# Editing a minibinder against arsenate reductase

The starting design is a 94-residue minibinder that meets its target, arsenate reductase from Nitrosomonadales, with β-strands and their connecting loops. Every structure and outcome here is a prediction, and none comes from a binding measurement.

Target: MTKRDISLLQVYGIKNCNTVKKSLDWLSDNNHAYEFFDVKKGVLDKALLREWIQGMSISYTWLNLVNKASSSWKQLSSESKAELVTSEDAINMIIKKPTIMKRPVITRQGKIIIIGFDQTLYKEQLK

Starting design: PFNLADFEKVREYYDSLNNATFLVYRNRRTGWTFTFFRKPNRPFRIVYFYGGDDDYYYYYDDDYGYYYGSDDPDYREAREEARRLLEAVRRLNQ

Folding the sequences together gives this model.
């Protein structure tokens, strides 16, 4: 690994997720080098998530990291769902249950550049 | 038709880590919920909205259009409500 690898994309997600597969296939098909991190294997910590949220572009907020359509989110009690009020709540919940995080999350140089998969967005943002 | 009186602001808060102010509105007749945010010196933008028991929907960027989760007529109606509510929120916070 060299310092020139800062153009390398980091992709955070779950291997068995169809959306993540579509993302990785698109990156490979379009000659983008990437490194994959399985969020279920302890790659997330609070410091990383705080850095992501502090460094987010104007297009994103911490709410964009929570996948309220996931089965993991839907399984939470109404009381647990209501506890999601601030970015720190999201960080705590994601660390406790990474499967509620939106995926994939693509970073470059430690900053989120894209959350999710959309071909038009990828074409515009990854050139 | 769109009627601002159908909407109640159920939450307003500032998140210091994100440096953003959030407004959450709920349409009391349909139950749909709409979340907006603003960073300093910027107009409010849509984060996302959702309704009923179903899917979570995202908006990515006002300049490029909105991401849609469904062609369901109820979703399309809520999307139009979100745009009109955003316009009202922006006017009220100029």
């Amino acid at each position: 690994m060299t310092k020139r690898d800062i153009s390398l994309l980091q992709v955070y997600g779950i291997k068995n997720c169809n959306t993540v597969k579509k993302s990785l296939d698109w990156l490979s098909d379009n000659n983008h080098a990437y490194e994959f991190f399985d969020v279920k294997k302890g790659v997330l910590d609070k410091a990383l998530l705080r850095e992501w949220i502090q460094g987010m572009s104007i297009s994103y907020t911490w709410l964009n990291l929570v996948n309220k359509a996931s089965s993991s989110w839907k399984q939470l009690s109404s009381e647990s769902k209501a506890e999601l009020v601030t970015s720190e709540d999201a960080i705590n919940m994601i660390i406790k249950k990474p499967t509620i995080m939106k995926r994939p999350v693509i970073t470059r140089q430690g900053k989120i550049i894209i959350i999710g998969f959309d071909q038009t967005l990828y074409k515009e943002q990854l050139k | 038709p769109f009627n601002l009186a159908d909407f109640e602001k159920v939450r307003e808060y500032y998140d210091s880590l994100n440096n953003a102010t959030f407004l959450v509105y709920r349409n009391r007749r349909t139950g749909w919920t709409f979340t907006f945010f603003r960073k300093p010196n910027r107009p409010f933008r849509i984060v996302y909205f959702y309704g009923g028991d179903d899917d979570y929907y995202y908006y990515y960027d006002d300049d490029y259009g909105y991401y849609y989760g469904s062609d369901d007529p109820d979703y399309r109606e809520a999307r139009e409500e979100a745009r009109r509510l955003l316009e009202a929120v922006r006017r009220l916070n100029q």

The binder's Asp15, Leu17 and Asn18 sit against a target patch that includes Ile53, Trp62 and Ser87. Its Phe22, Phe37 and Lys39 follow the target stretch from Met56 to Leu63, while several binder tyrosines reach toward the target's Lys68, Lys102 and Leu121. Each trial edits the running best, which is initially this design.

1. L17F+Y60R. The binder's Leu17 rests on the target's Arg50, Ile53, Gln54 and Ser87, and its Tyr60 on Leu121. The short version: likely much worse binding. No reliable bound arrangement emerges. A ring may be too bulky at 17, or arginine a poor partner for the target's leucine, but the pair cannot be separated here.

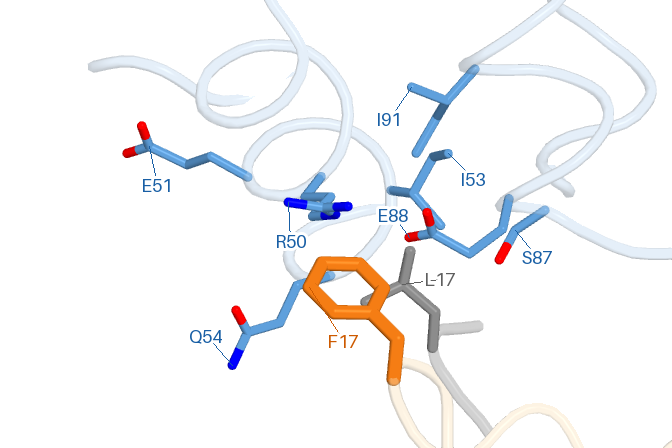
L17F near the target's Arg50, Ile53, Gln54 and Ser87, with the old side chain gray, the new one orange and target residues blue. Dashes in these pictures mark polar contacts in a single prediction; the text goes by what most predictions agree on, which may be fewer bonds.

2. N18A+K39R+R45Q+R79L. The binder's Asn18 touches the target's Ile53, Thr61 and Trp62, hydrogen-bonding to the Trp62 backbone. Lys39 bonds to the backbone of target Met56, Ser57 and Tyr60, Arg45 grazes Ile58 and Ser59, and Arg79 makes no lasting contact. The result is predicted to bind far more loosely than the running best. Its placement is uncertain, perhaps because two hydrogen-bonding anchors change at once.

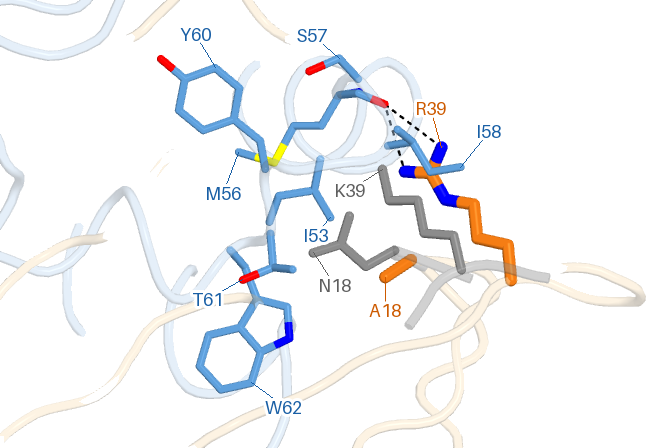
N18A and K39R beside the target's Ile53, Met56, Ser57, Tyr60 and Trp62.

3. D15N+N18Q. The binder's Asp15 lies against the target's Trp62 and hydrogen-bonds to Ser87, while Asn18 holds the Trp62 backbone. This pair is a large predicted loss for binding, and the model cannot settle on a complex. The edits look mild, but one removes a charge and the other lengthens a side chain, and either could upset closely fitted hydrogen bonds.

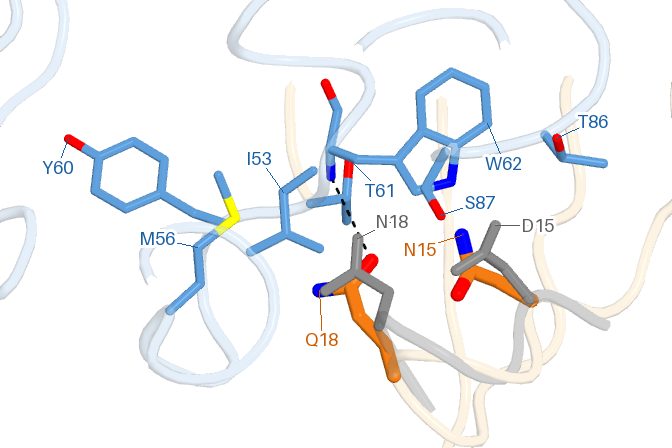
D15N and N18Q with the target's Thr61, Trp62 and Ser87.

4. N18D+F37Y. Binder residues Asn18 and Phe37 both touch the target's Thr61. The short version: likely better binding, so both edits carry forward. Asp18 keeps the asparagine's contacts and adds a hydrogen bond to Thr61. Tyr37 stays on Thr61, reaches the target's Tyr60 and bonds to the Ile58 backbone. Each edit adds polar bonding with little change of shape, so either or both may be responsible.

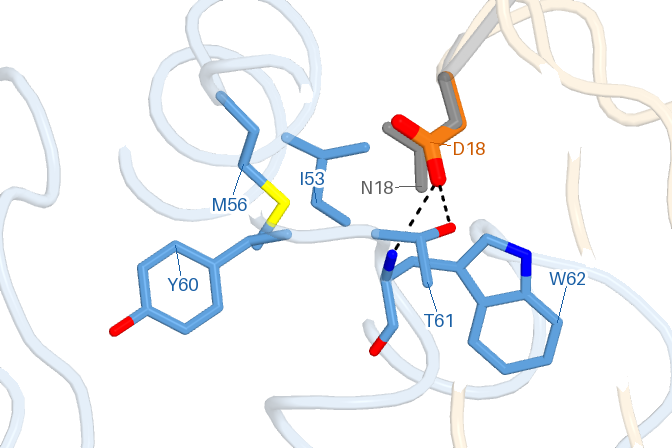
N18D among the target's Ile53, Thr61 and Trp62.

5. Y37W+Y48N. The binder's Tyr37 bonds to the target's Ile58 backbone, and Tyr48 leans on Leu63 and bonds to Lys68. The modelled variant is a much looser binder than the running best. Trp37 still lies along the target loop but loses the hydrogen bond, and Asn48 falls out of contact. The binder shifts and its Lys39 loses much of its hold, suggesting that the larger ring may pry this region apart.

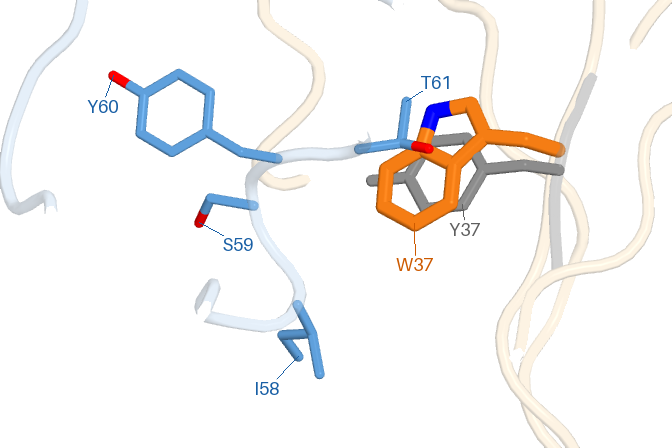
Y37W against the target's Ile58, Ser59, Tyr60 and Thr61.

6. V24E+R42S+I46A+Y48A. The binder's Arg42 rests on the target's Ile58, and Tyr48 on Leu63 and Lys68. Val24 and Ile46 have no regular partner. Together these edits are a computed gain for binding, and all four are kept. Ser42 only brushes Ile58, and the other three make no lasting contact. However, binder Thr35 and Tyr57 now reach target Leu63, and Tyr59 reaches Asn64. Trimming bulk may let the sheet settle differently. Tyr48 is evidently dispensable here, which points suspicion at Trp37 in trial 5.

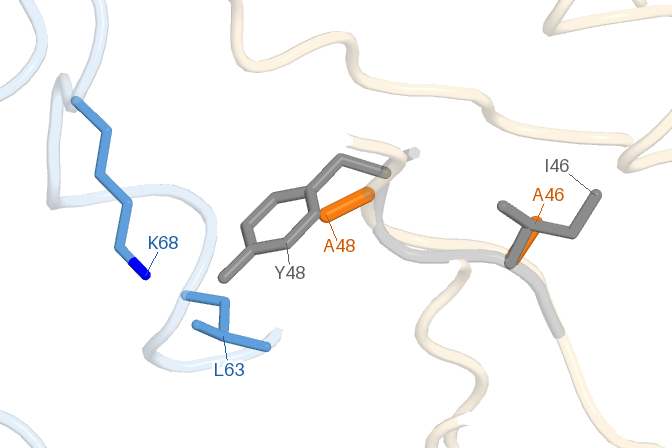
I46A and Y48A, shown with the target's Leu63 and Lys68.

7. D18Y+R45M+D54A. The binder's Asp18 bonds to the target's Thr61 and Trp62, Arg45 now bonds to the Ile58 backbone, and Asp54 has no steady partner. The short version: likely worse binding. Tyr18 covers more surface and bonds to the target's Tyr60 backbone, but gives up the aspartate's hydrogen bonds. Met45 keeps only packing against Ile58. The binder moves, and its Tyr37 and Lys39 lose backbone bonds, so the extra bulk may cost more than it brings.

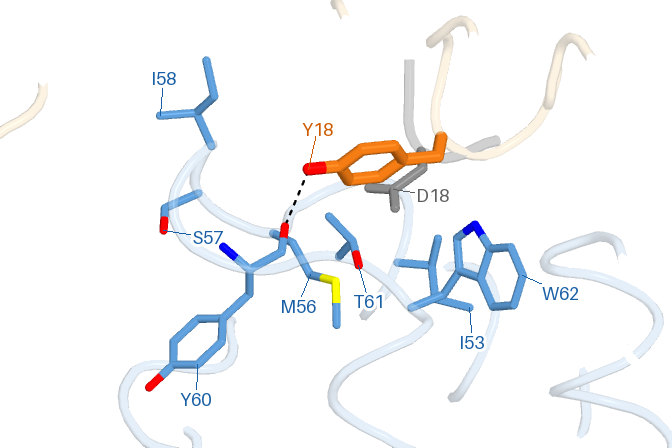
D18Y beside the target's Ile53, Met56, Tyr60, Thr61 and Trp62.

8. L17F+D54N+Y67E+Y68W. The binder's Leu17 spans the target's Arg50, Ile53, Gln54 and Ser87. Tyr68 touches target Lys102 and Gly116 and bonds to the Ile115 backbone, while Asp54 and Tyr67 lack steady contacts. The outcome is a far looser predicted binder than the running best. Phe17 loses Ser87, Trp68 and Glu67 hold nothing, and Asn54 just grazes target Lys74. This is the second poor result involving Phe17, though losing Tyr68 could matter as much.

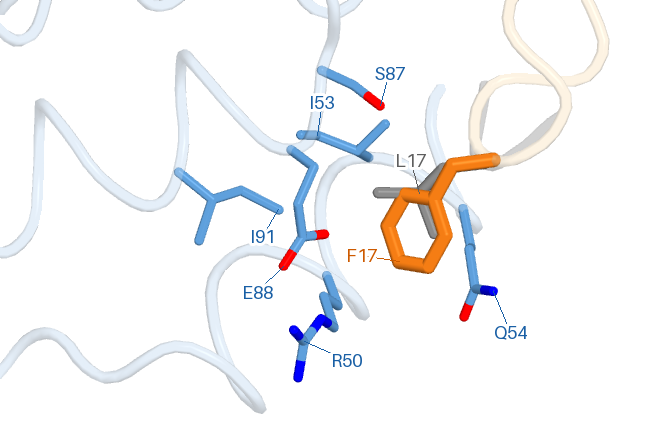
L17F with the target's Arg50, Ile53, Gln54 and Ser87.

9. L17M+F22L+R45D+Y59W. Binder Leu17 sits by the target's Ile53, Phe22 covers Thr61 through Leu63, and Arg45 bonds to Ile58. Binder Tyr59 bonds to the backbone of target Leu63 and Val66 and touches Asn64 and Lys102. The set is a large computed loss for binding, with no dependable docking. Tryptophan lacks the tyrosine hydroxyl and aspartate reverses the charge at 45, but with so much of the interface changed, no culprit stands out.

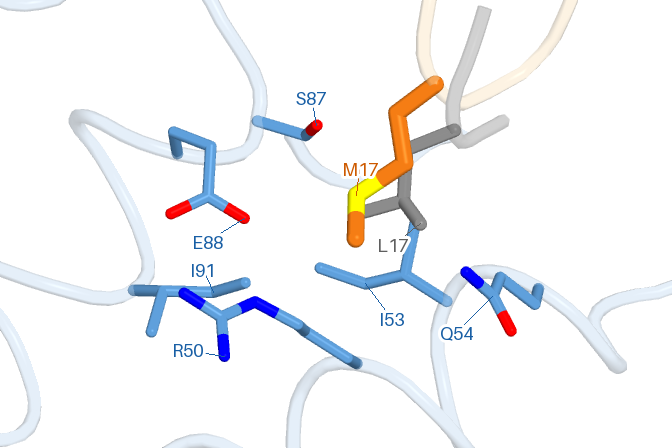
L17M near the target's Arg50, Ile53, Gln54 and Ser87.

10. Y37L+D55W+Y59N. The binder's Tyr37 bonds to the backbone of target Ile58 and Ser59, and Tyr59 to that of Leu63 and Val66. Asp55 skims Lys68 and Ala69. The short version: likely much worse binding. Leu37 retains only Thr61, Asn59 scarcely reaches the target's Ser59, and Trp55 settles on Lys68 as the binder shifts. The new packing apparently cannot replace tyrosines that are long enough to reach the target backbone and polar enough to bond with it.

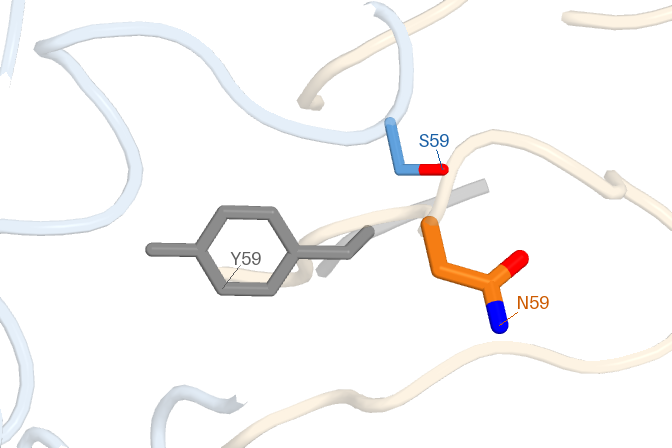
Y59N with the target's Ser59, the old binder laid onto the new pose.

11. R11Q+F22P+D54E+D55G. The binder's Arg11 bonds to the target's Val85 backbone, and Phe22 lies over Thr61, Trp62 and Leu63. Asp54 and Asp55 make little or no contact. The variant is expected to bind far more loosely than the running best, and no trustworthy complex forms. Proline is a plausible cause, since it lacks the backbone NH used in strand pairing and could distort the sheet.

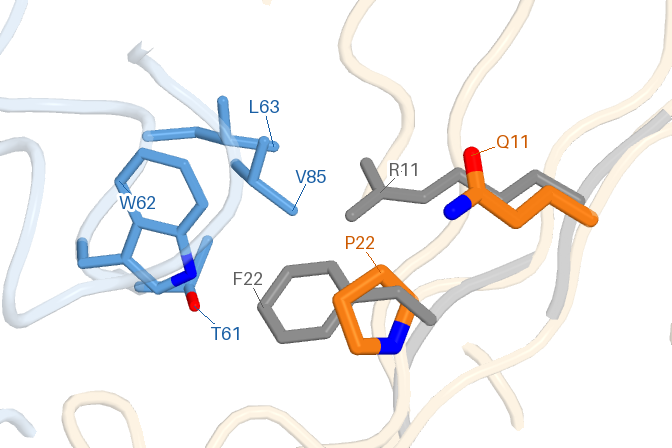
R11Q and F22P with the target's Thr61, Trp62, Leu63 and Val85, the variant laid onto the earlier design's pose.

12. Y13F+D18E+K39P. The binder's Tyr13 lightly touches target Trp62 and Val85, Asp18 bonds to Thr61 and Trp62, and Lys39 bonds to the backbone of Met56, Ser57 and Tyr60. This combination is a large predicted loss for binding. Phe13 sits more firmly on its neighbors, but Glu18 loses the Thr61 bond, Pro39 loses contact, and the binder shifts. Glutamate's extra length may spoil the geometry, and proline has nothing to replace lysine's amino group.

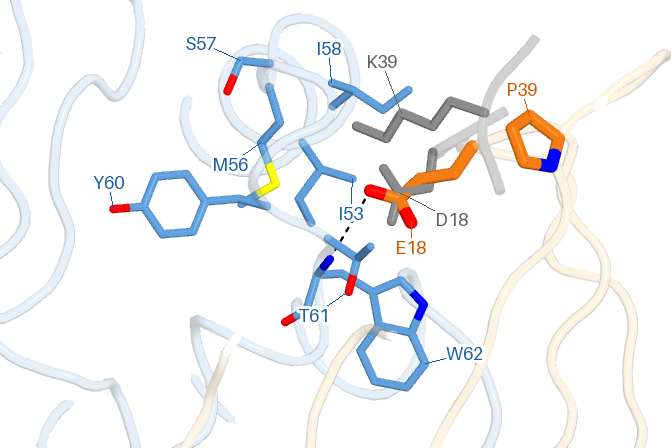
D18E and K39P along the target's Met56, Ser57, Tyr60, Thr61 and Trp62.

13. R45Y+Y64D+Y67D. The binder's Arg45 bonds to the target's Ile58 backbone, Tyr64 rests on Leu121 and Glu124, and Tyr67 has no regular contact. The short version: likely worse binding. Tyr45 touches Ile58 without the bond, neither aspartate engages, and binder Thr35 and Tyr57 slip off target Leu63. Added negative charge near the target's Glu124 may be unfavorable, though that is only an inference.

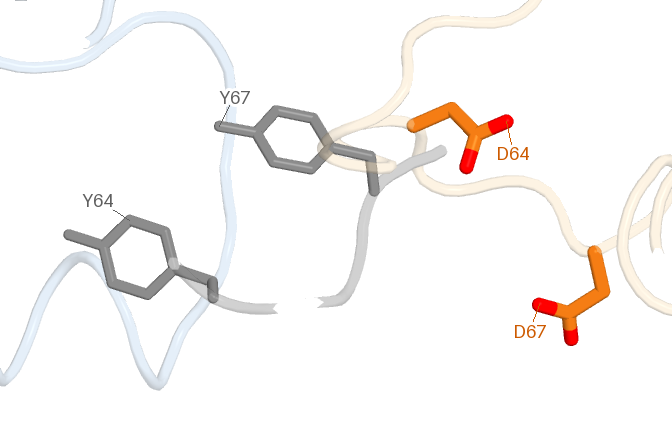
Y64D and Y67D, with the old binder laid onto the new pose and no target residue near enough to draw.

14. F22M+Y64N+A78G. The binder's Phe22 covers target Thr61, Trp62 and Leu63, Tyr64 touches Leu121 and Glu124, and Ala78, in the helix, has no steady partner. The result is a tighter predicted binder than the running best, and all three edits carry forward. Met22 touches only Trp62, while Asn64 and Gly78 hold nothing. Elsewhere, binder Tyr13 gains a bond to the target's Val85 backbone and Tyr66 reaches Thr120, but Lys39's bond to Met56 and Arg45's to Ile58 disappear. These contacts do not clearly explain the gain. They do suggest that losing Tyr64's packing was not enough to explain trial 13.

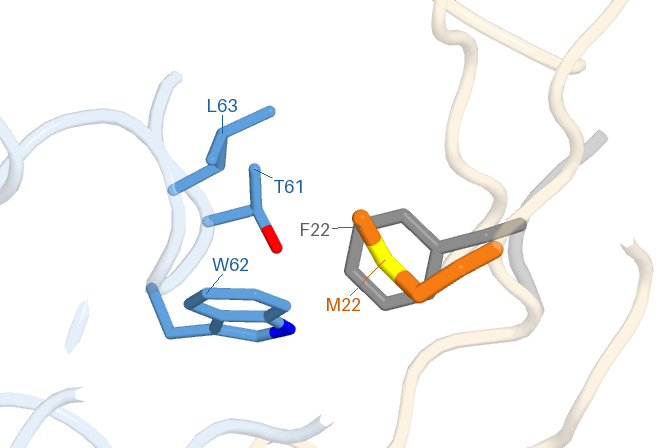
F22M beside the target's Thr61, Trp62 and Leu63.

15. F34Y+T35I. The binder's Phe34 makes no lasting contact, and Thr35 touches the target's Leu63. The pair is roughly binding-neutral in the model and is not kept. Ile35 stays on Leu63, and Tyr34 finds no partner. Binder Arg45 regains its bond to target Ile58 while Met22 leaves Trp62, changes that may offset each other.

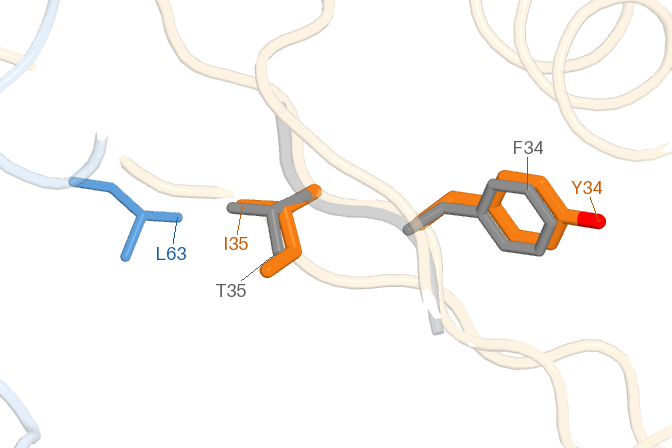
F34Y and T35I, shown with the target's Leu63.

16. T35I+P43R+D62E. The binder's Thr35 sits on target Leu63, while its loop residues Pro43 and Asp62 have no steady partners. The short version: likely no real change in binding, so the running best stands. Ile35 again touches Leu63, and neither loop edit engages. Threonine and isoleucine are both β-branched, which may be why either serves here.

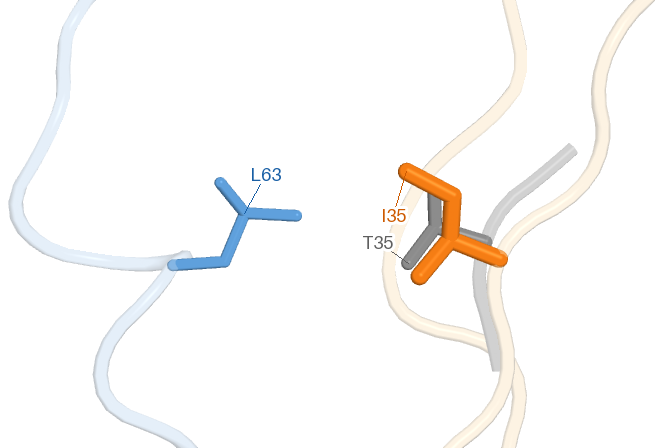
T35I against the target's Leu63.

The overall best is the design from trial 14, carrying N18D+F22M+V24E+F37Y+R42S+I46A+Y48A+Y64N+A78G. It is predicted to bind far better than the start, with a confidently modelled interface.

Final design: PFNLADFEKVREYYDSLDNATMLEYRNRRTGWTFTFYRKPNSPFRAVAFYGGDDDYYYYYDDDNGYYYGSDDPDYREGREEARRLLEAVRRLNQ

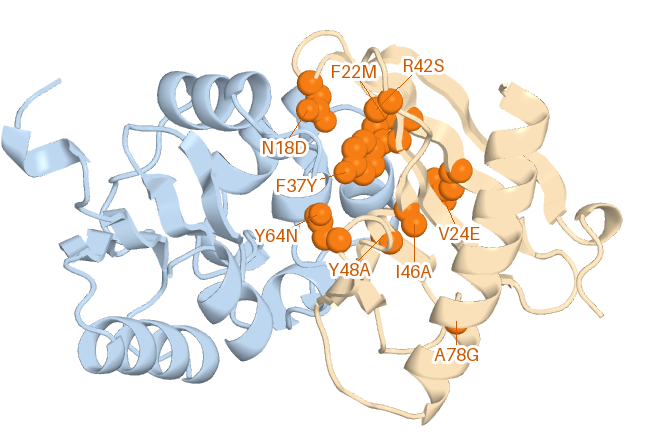
The final complex, with the target pale blue, the binder pale orange and side chains that differ from the start as orange spheres.

For this target, the predictions favor a binder that hydrogen-bonds to the exposed backbone from Ser57 to Val66 while covering Ile58, Trp62 and Leu63. On the binder, that means a short aspartate at 18 for Thr61 and Trp62, tyrosines at 37 and 59, and lysine at 39. Beside them, Asp15 bonds to the target's Ser87 and Leu17 fits against Ile53 and its neighbors. At the edges, binder Tyr13 and Tyr66 reach the target's Val85 and Leu121, respectively. Methionine works at 22, threonine or isoleucine at 35, and small residues at 42, 46 and 48.

The predictions disfavor designs with longer or bulkier residues at 17 and 18, replacements for Tyr37, Lys39 or Tyr59, proline at 22, or aspartates at both 64 and 67. Since every trial combines edits, these preferences are inferred from patterns, and the clearest is that well-placed backbone hydrogen bonds tend to serve better than extra bulk.